The surface that this nanobody covers on nucleoid-associated protein HLPCO_001609, from the Terrabacteria group, consists of two helical stretches and the strands beside them. Acidic side chains are scattered there among nonpolar ones. All structures and binding outcomes described here come from computation, not experiment.

Target sequence: MNPQMLRKLQKMQKDMAKAQKELDESVFEATAGGGMVKVEVKGNREILSLDIDKDAIDPEDKDILQDTILAAINDAMRQIEEASSDVMGSFTGGMGMPGLF

Starting nanobody: EVQLVESGGGLVKPGGSLRLSCAASDFTLFLKSMAWFRQAPGKEREFVSKIGTGGSTDYADSVKGRFTISRDNAKNSLYLQMNSLRAEDTAVYYCARSIRRNYDSVDIWGQGTLVTVSS

Modelled complex:
């Protein structure tokens, strides 16, 4: 590997590490049930908050509440995956090294 | 260094339009919650609009239907389109990066750009 290519590889690895850290620290928000359930999830998948409107709490309708919570969490997880794909996609196109591990 | 730089302020007549821009340096804008605030002479800085990491938007009641927040990920920039401007919209406008949706804490402020709405 010539020196110029080695420097480009090293810069790409550093940029990828920075981007991954920035993604991991980012906070994604999602809502479901018309805003009755709101969540915040970090890019590293740590759930930071779950906010349930008191009007969504009905003992006779717990399955609806459970489904609404799952929907909000899964929406946040989908947002994280899309952001990860957007951030990392620029690196896979630059060097063509999918096995850079 | 992490920076936010606003531009696009100026003098405009009532009923006019203006578009503010905010360029972000040294961080990825769409991975953060971003906001616009404004401060009129003699008043406290007030919330105008925000856009979350997933693209959800929110507006102060006083600007709903007239202002539109947006972003351009390729340019790493935030925008505020201001239509139907009124004298009460006169203020210094600030771009801001917010830590979390449920906190009103801003960790990075821009320098501000002056918008004057006058005849």
């Amino acid at each position: 590997m010539n020196p110029q290519m080695l420097r480009k590889l090293q810069k790409m690895q550093k940029d990828m590490a920075k981007a991954q850290k920035e993604l991991d620290e980012s906070v994604f928000e999602a809502t479901a049930g018309g805003g009755m359930v709101k969540v915040e999830v970090k890019g590293n998948r740590e759930i930071l908050s779950l906010d349930i409107d008191k009007d969504a709490i009905d003992p006779e309708d717990k399955d609806i509440l459970q489904d609404t919570i799952l929907a909000a969490i899964n929406d946040a997880m989908r947002q994280i995956e899309e952001a990860s794909s957007d951030v990392m996609g620029s690196f896979t196109g630059g060097m063509g090294m999918p096995g850079l591990f | 260094e992490v920076q936010l730089v606003e531009s696009g302020g100026g003098l405009v007549k009532p009923g006019g339009s203006l578009r503010l821009s905010c360029a972000a340096s040294d961080f990825t804008l769409f991975l953060k919650s971003m906001a616009w605030f404004r401060q009129a002479p003699g008043k406290e800085r007030e919330f105008v609009s925000k856009i979350g990491t997933g693209g959800s938007t929110d507006y102060a009641d006083s600007v709903k239907g007239r202002f539109t927040i947006s972003r351009d990920n390729a340019k790493n920039s935030l925008y505020l389109q201001m239509n139907s401007l009124r004298a009460e919209d006169t203020a210094v406008y600030y771009c801001a990066r917010s830590i979390r949706r449920n906190y009103d804490s801003v960790d990075i402020w821009g320098q501000g750009t002056l918008v004057t709405v006058s005849s």

Numbering runs sequentially along each chain and follows no antibody scheme. Mutations are always in the binder, and each variant is compared with the template, the best design up to that point.

## Variant 1: L31H and R100P

Leu31, in CDR1, lies against target Glu22 and Leu23, and its backbone hydrogen-bonds to target Ser26. Arg100, in CDR3, touches target Leu48 and forms a salt bridge with target Glu40. Predicted binding by the variant trails far behind the template's, and no reliable pose emerges. Histidine may be too polar for its site, or proline may distort the loop while removing a charge pair.

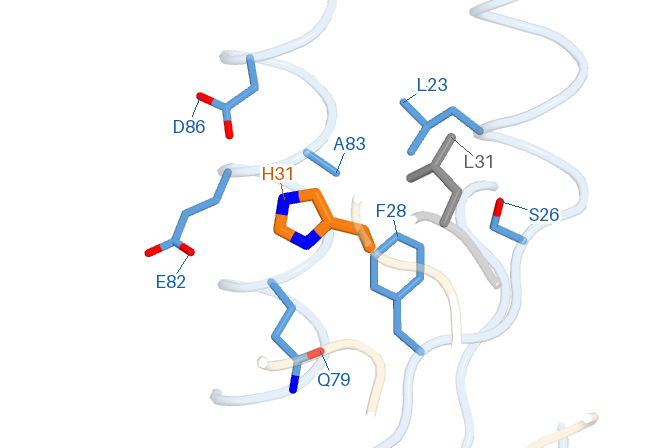
L31H is shown near target Leu23, Ser26 and Ala83, with the old side chain gray, the new one orange and target residues blue. Each close-up shows one of several predicted models, with close polar atoms joined by dashes; the text follows the consensus of the predictions, so the two can differ.

## Variant 2: T53F and I99L

Thr53, in CDR2, hydrogen-bonds to the backbone of target Val27 and rests on target Phe28, while Ile99 in CDR3 only grazes that valine. The variant is predicted to be strongly affinity-lowering. Its placement is uncertain, but loss of the threonine hydroxyl is a plausible contributor.

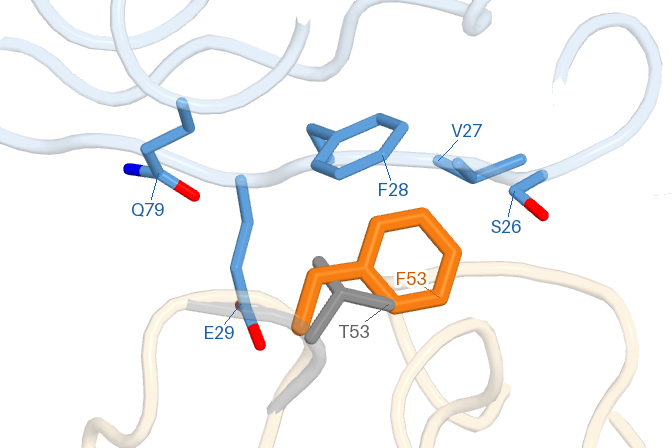
T53F is superimposed on the template's pose, beside target Val27, Phe28 and Glu29.

## Variant 3: G54D

Gly54, in CDR2, makes glancing contact with target Gln79. With aspartate here, the computed affinity declines steeply, and the model finds no dependable binding mode. The carboxylate may be repelled by target Glu29, or the loop may need glycine's small size and backbone freedom.

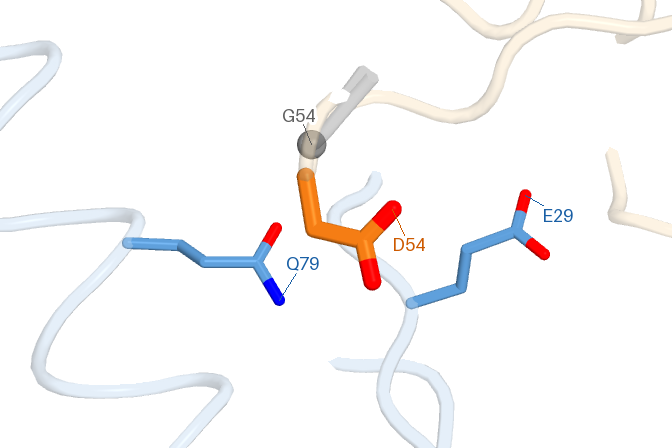
G54D appears with target Glu29 and Gln79.

## Variant 4: L31H and S56T

Histidine again replaces the leucine that meets target Glu22 and Leu23, now alongside a change at CDR2 Ser56, which brushes target Glu29. Modelled binding falls far short of the template's, without a convincing pose. Histidine is common to this variant and the first, which suggests, without proving, that position 31 prefers a nonpolar side chain.

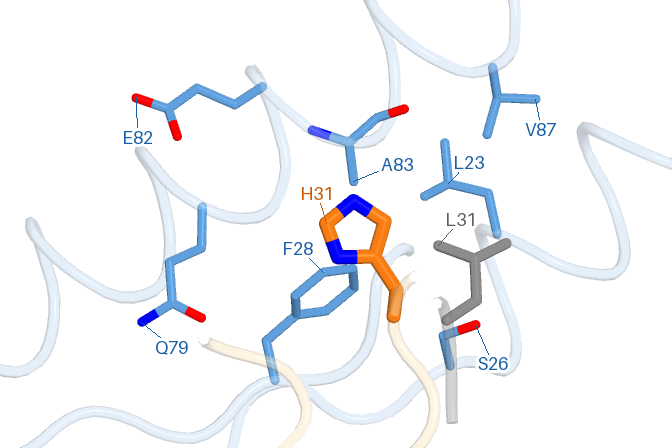
L31H is overlaid on the template's pose, among target Leu23, Phe28, Ala83 and Val87.

## Variant 5: T28I

Thr28, in CDR1, hydrogen-bonds to target Glu22 through both its side chain and its backbone. T28I is predicted to be affinity-enhancing and becomes the template. Ile28 keeps the backbone bond and settles against target Ala19 and Glu22. Nonpolar contact with the helix apparently outweighs the lost hydroxyl, even though binder Arg100 also gives up its packing against target Glu40 and Leu48.

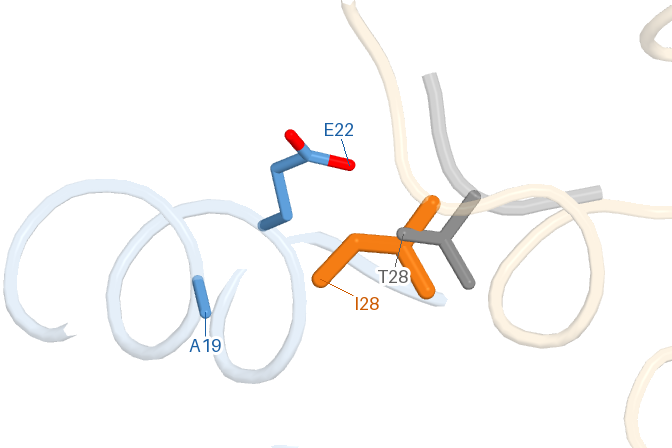
T28I is drawn with target Ala19 and Glu22.

## Variant 6: T53I and R100W

Thr53 supplies the hydrogen bond to the backbone of target Val27, and Arg100 retains its salt bridge to target Glu40. For this variant, the predicted affinity declines. Ile53 still touches target Phe28, and Trp100 lies on target Val27 and Leu48, but both polar links disappear, as does contact between binder Phe30 and target Ala83. Along these strands, nonpolar bulk seems a poor substitute for matched polar partners.

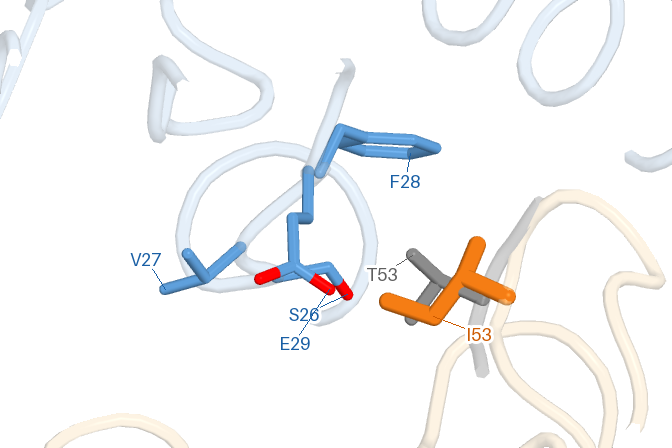
T53I is shown beside target Ser26, Val27, Phe28 and Glu29.

## Variant 7: K32Y and G52R

Lys32, in CDR1, scarcely reaches target Glu22, and Gly52, in CDR2, has no consistent partner. Predicted binding surpasses the template's, so both mutations are carried forward. Tyr32 hydrogen-bonds to target Glu22, Arg52 forms a salt bridge with target Glu29, and binder Asn76 gains contact with target Gly99. Each new side chain engages a carboxylate, and either or both could explain the gain.

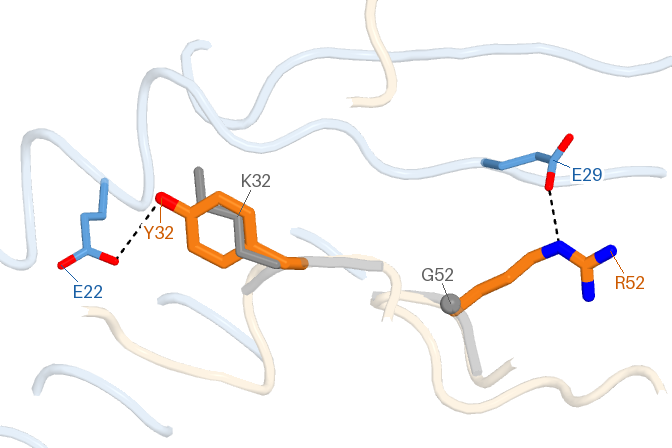
K32Y and G52R appear with target Glu22 and Glu29.

## Variant 8: F27N and F30Y

Within CDR1, Phe27 lightly touches target Glu22, Gly99 and Leu100, whereas Phe30 sits against target Ala83, Asp86 and Val87. The pair is computed to be strongly affinity-lowering, and the complex is poorly defined. Removing the ring at position 27 may unsettle the loop, or the hydroxyl at position 30 may fit badly.

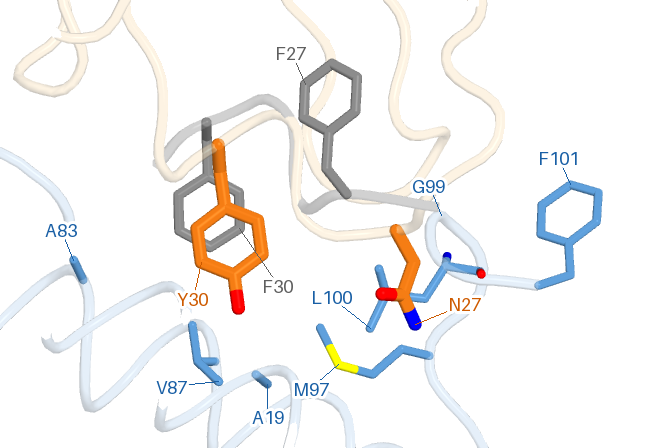
F27N and F30Y are placed on the template's pose, near target Ala83, Val87, Gly99 and Leu100.

## Variant 9: S105N

Ser105, in CDR3, makes no lasting contact with the target. The predicted affinity holds about steady, and the mutation is not retained. Asn105 likewise finds no partner, as fits a position outside the interface. Contacts of binder Ile28 with target Met97 and binder Asn76 with target Gly99 lapse at little apparent cost.

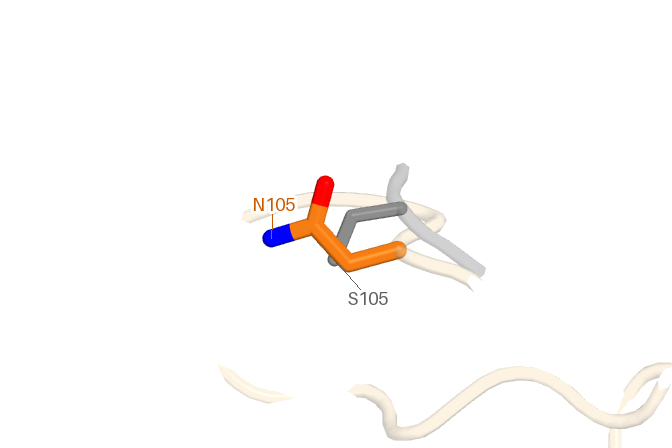
S105N is shown with no target residue near enough to draw.

## Variant 10: I28R and G54N

Ile28 now nestles among target Ala19, Glu22, Met97 and Leu100, while Gly54 skims target Gln79. Binding is expected to trail the template's by a wide margin, and no trustworthy pose results. A charge in largely nonpolar surroundings could be responsible, as could the loss of glycine.

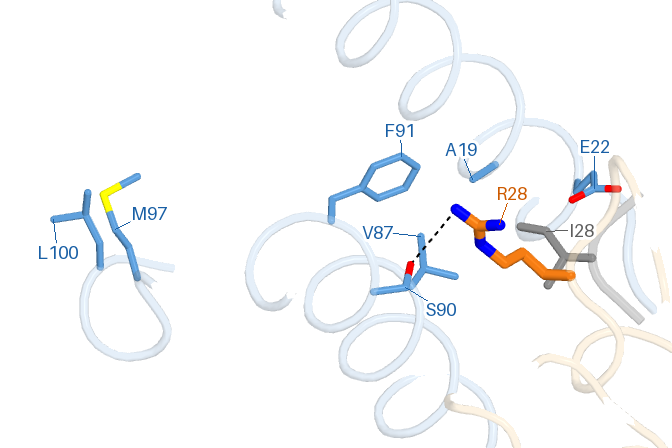
I28R is drawn among target Ala19, Glu22, Val87 and Phe91.

## Variant 11: I28F and G54S

The same positions change: Ile28, against target Ala19 and Glu22, and Gly54, near target Gln79. The modelled affinity declines. Binder Phe28 touches target Ala19, Val87, Ser90, Phe91, Met97 and Pro98 but lacks the backbone bond to target Glu22, and Ser54 only grazes target Glu29 and Gln79. Binder Asp26 gains a backbone bond to target Pro98, while binder Asn76 leaves target Gly99. Given the result for G54D, replacing glycine is a reasonable suspect, although the two mutations cannot be separated here.

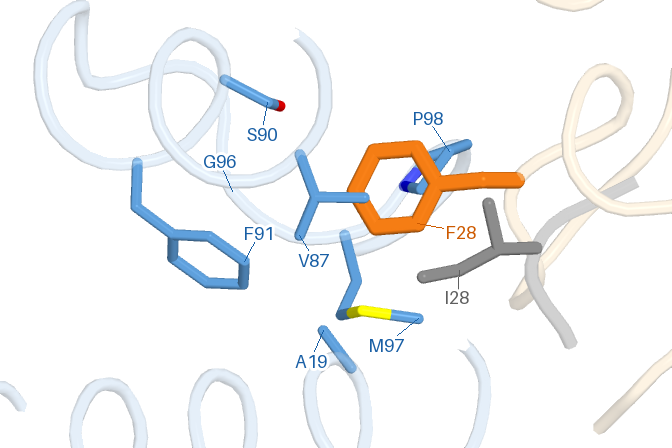
I28F appears with target Ala19, Val87, Phe91 and Met97.

## Variant 12: F27I and L31Y

Phe27 lies at the margin of the interface near target Leu100, and Leu31 contacts target Glu22, Leu23 and Val87. Predicted binding is far weaker than the template's, with no well-defined arrangement of the partners. Burying a tyrosine hydroxyl may be costly, or the loop may depend on Phe27.

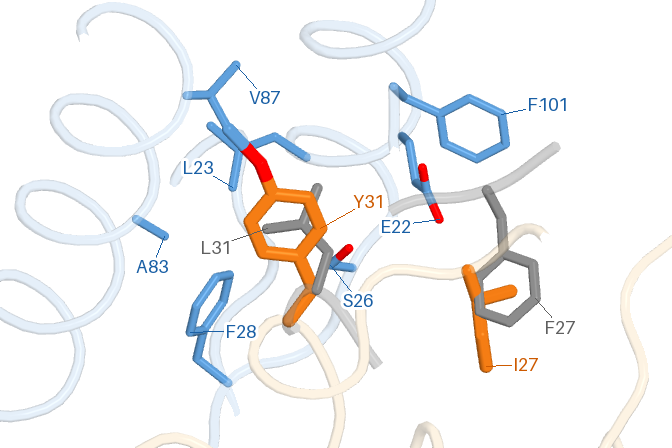
F27I and L31Y are shown with target Glu22, Leu23, Val87 and Phe101.

## Variant 13: F30Y and G54L

Phe30 covers target Ala83, Asp86 and Val87, and Gly54 just reaches target Gln79. The variant is predicted to be sharply affinity-lowering and cannot be placed with confidence. Because losing glycine might suffice, the result says little about tyrosine itself.

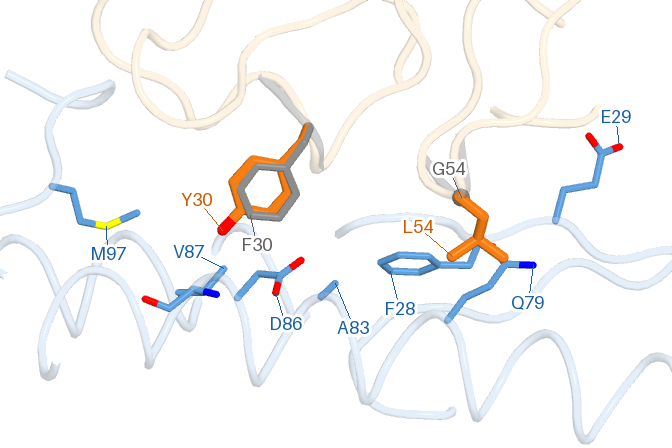
F30Y and G54L are superimposed on the template's pose, near target Gln79, Ala83, Asp86 and Val87.

## Variant 14: F27Y

This mutation adds only a hydroxyl to Phe27, whose contacts with target Glu22, Gly99 and Leu100 are faint. The computed affinity declines greatly, and no reliable pose remains. Such faint contacts do not explain the loss. A role for the unmodified ring in shaping CDR1 would fit the asparagine, isoleucine and tyrosine variants alike.

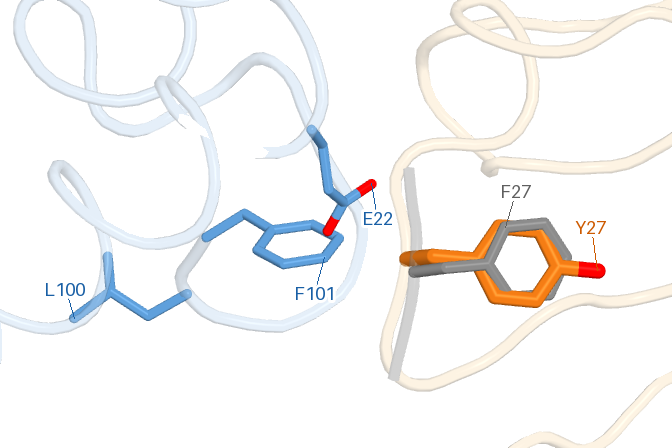
F27Y is drawn with target Glu22, Leu100 and Phe101.

## Variant 15: F30R

The ring of Phe30 lies over target Ala83 and Val87 and against the acidic target Asp86. Predicted binding by the arginine variant surpasses the template's, and the mutation is kept. Arg30 maintains contact with target Ala83 and Asp86 and forms a salt bridge with the latter, while binder Ile28 exchanges target Met97 for Val87. Arginine probably suits this boundary because its hydrocarbon stem can pack while its tip pairs with the acid.

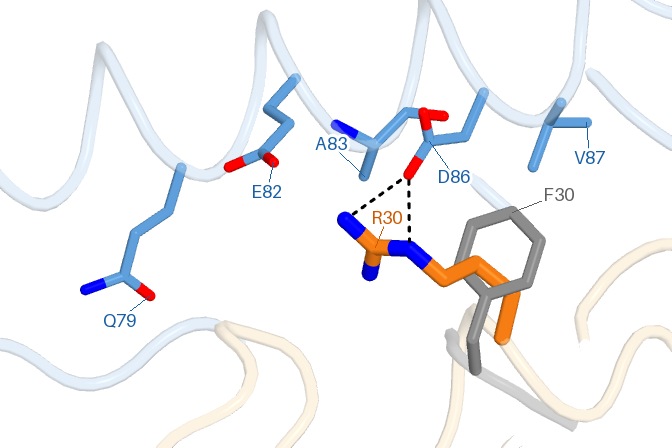
F30R appears beside target Glu82, Ala83, Asp86 and Val87.

## Variant 16: I28F and L31F

Ile28 touches target Ala19, Glu22 and Val87, and Leu31 touches target Glu22, Leu23 and Val87. The pair is predicted to be affinity-enhancing and is retained. Binder Phe28 meets target Lys18, Ala19, Val87 and Phe91, this time preserving the backbone bond to target Glu22. Phe31 adds target Ala19 and Ala83 but loses the bond to target Ser26. The backbone of binder Asp26 also bonds to target Lys18, and binder Arg30 reaches target Val87. Together the rings seem to fill the surface between the helices more completely, though neither can be credited alone.

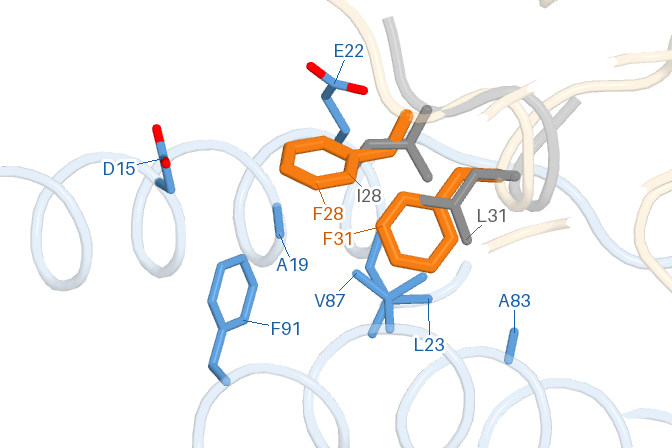
I28F and L31F are shown among target Ala19, Glu22, Leu23, Ala83, Val87 and Phe91.

## What the target favors

Variant 16 is the best design overall, with a confidently modelled interface and far better predicted binding than the start. It differs from the start by T28F, F30R, L31F, K32Y and G52R.

Final nanobody: EVQLVESGGGLVKPGGSLRLSCAASDFFLRFYSMAWFRQAPGKEREFVSKIRTGGSTDYADSVKGRFTISRDNAKNSLYLQMNSLRAEDTAVYYCARSIRRNYDSVDIWGQGTLVTVSS

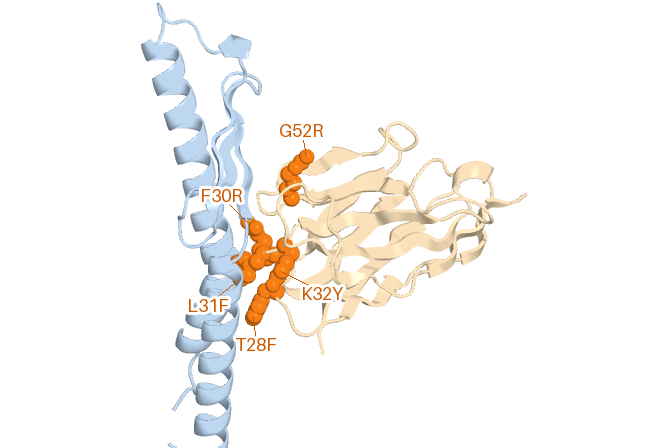
The whole final complex shows the target in pale blue and the binder in pale orange, with side chains that differ from the start as orange spheres.

The predictions favor large nonpolar side chains at binder positions 28 and 31, covering the helical patch around target Ala19, Leu23, Ala83, Val87 and Phe91. Around that patch they favor partners for the acids: binder Arg30 for target Asp86, Tyr32 for target Glu22, Arg52 for target Glu29, and a CDR3 arginine, Arg101 in the final model, for target Glu40. Binder Thr53 contributes a hydroxyl that bonds to the backbone of target Val27.

They also favor leaving binder Phe27 and Gly54 alone, since a single mutation at either is very costly despite their sparse contacts. More tentatively, because these mutations come in pairs, they argue against polar rings at position 31, a charge at position 28, and trading the polar links along the target's strands for nonpolar bulk.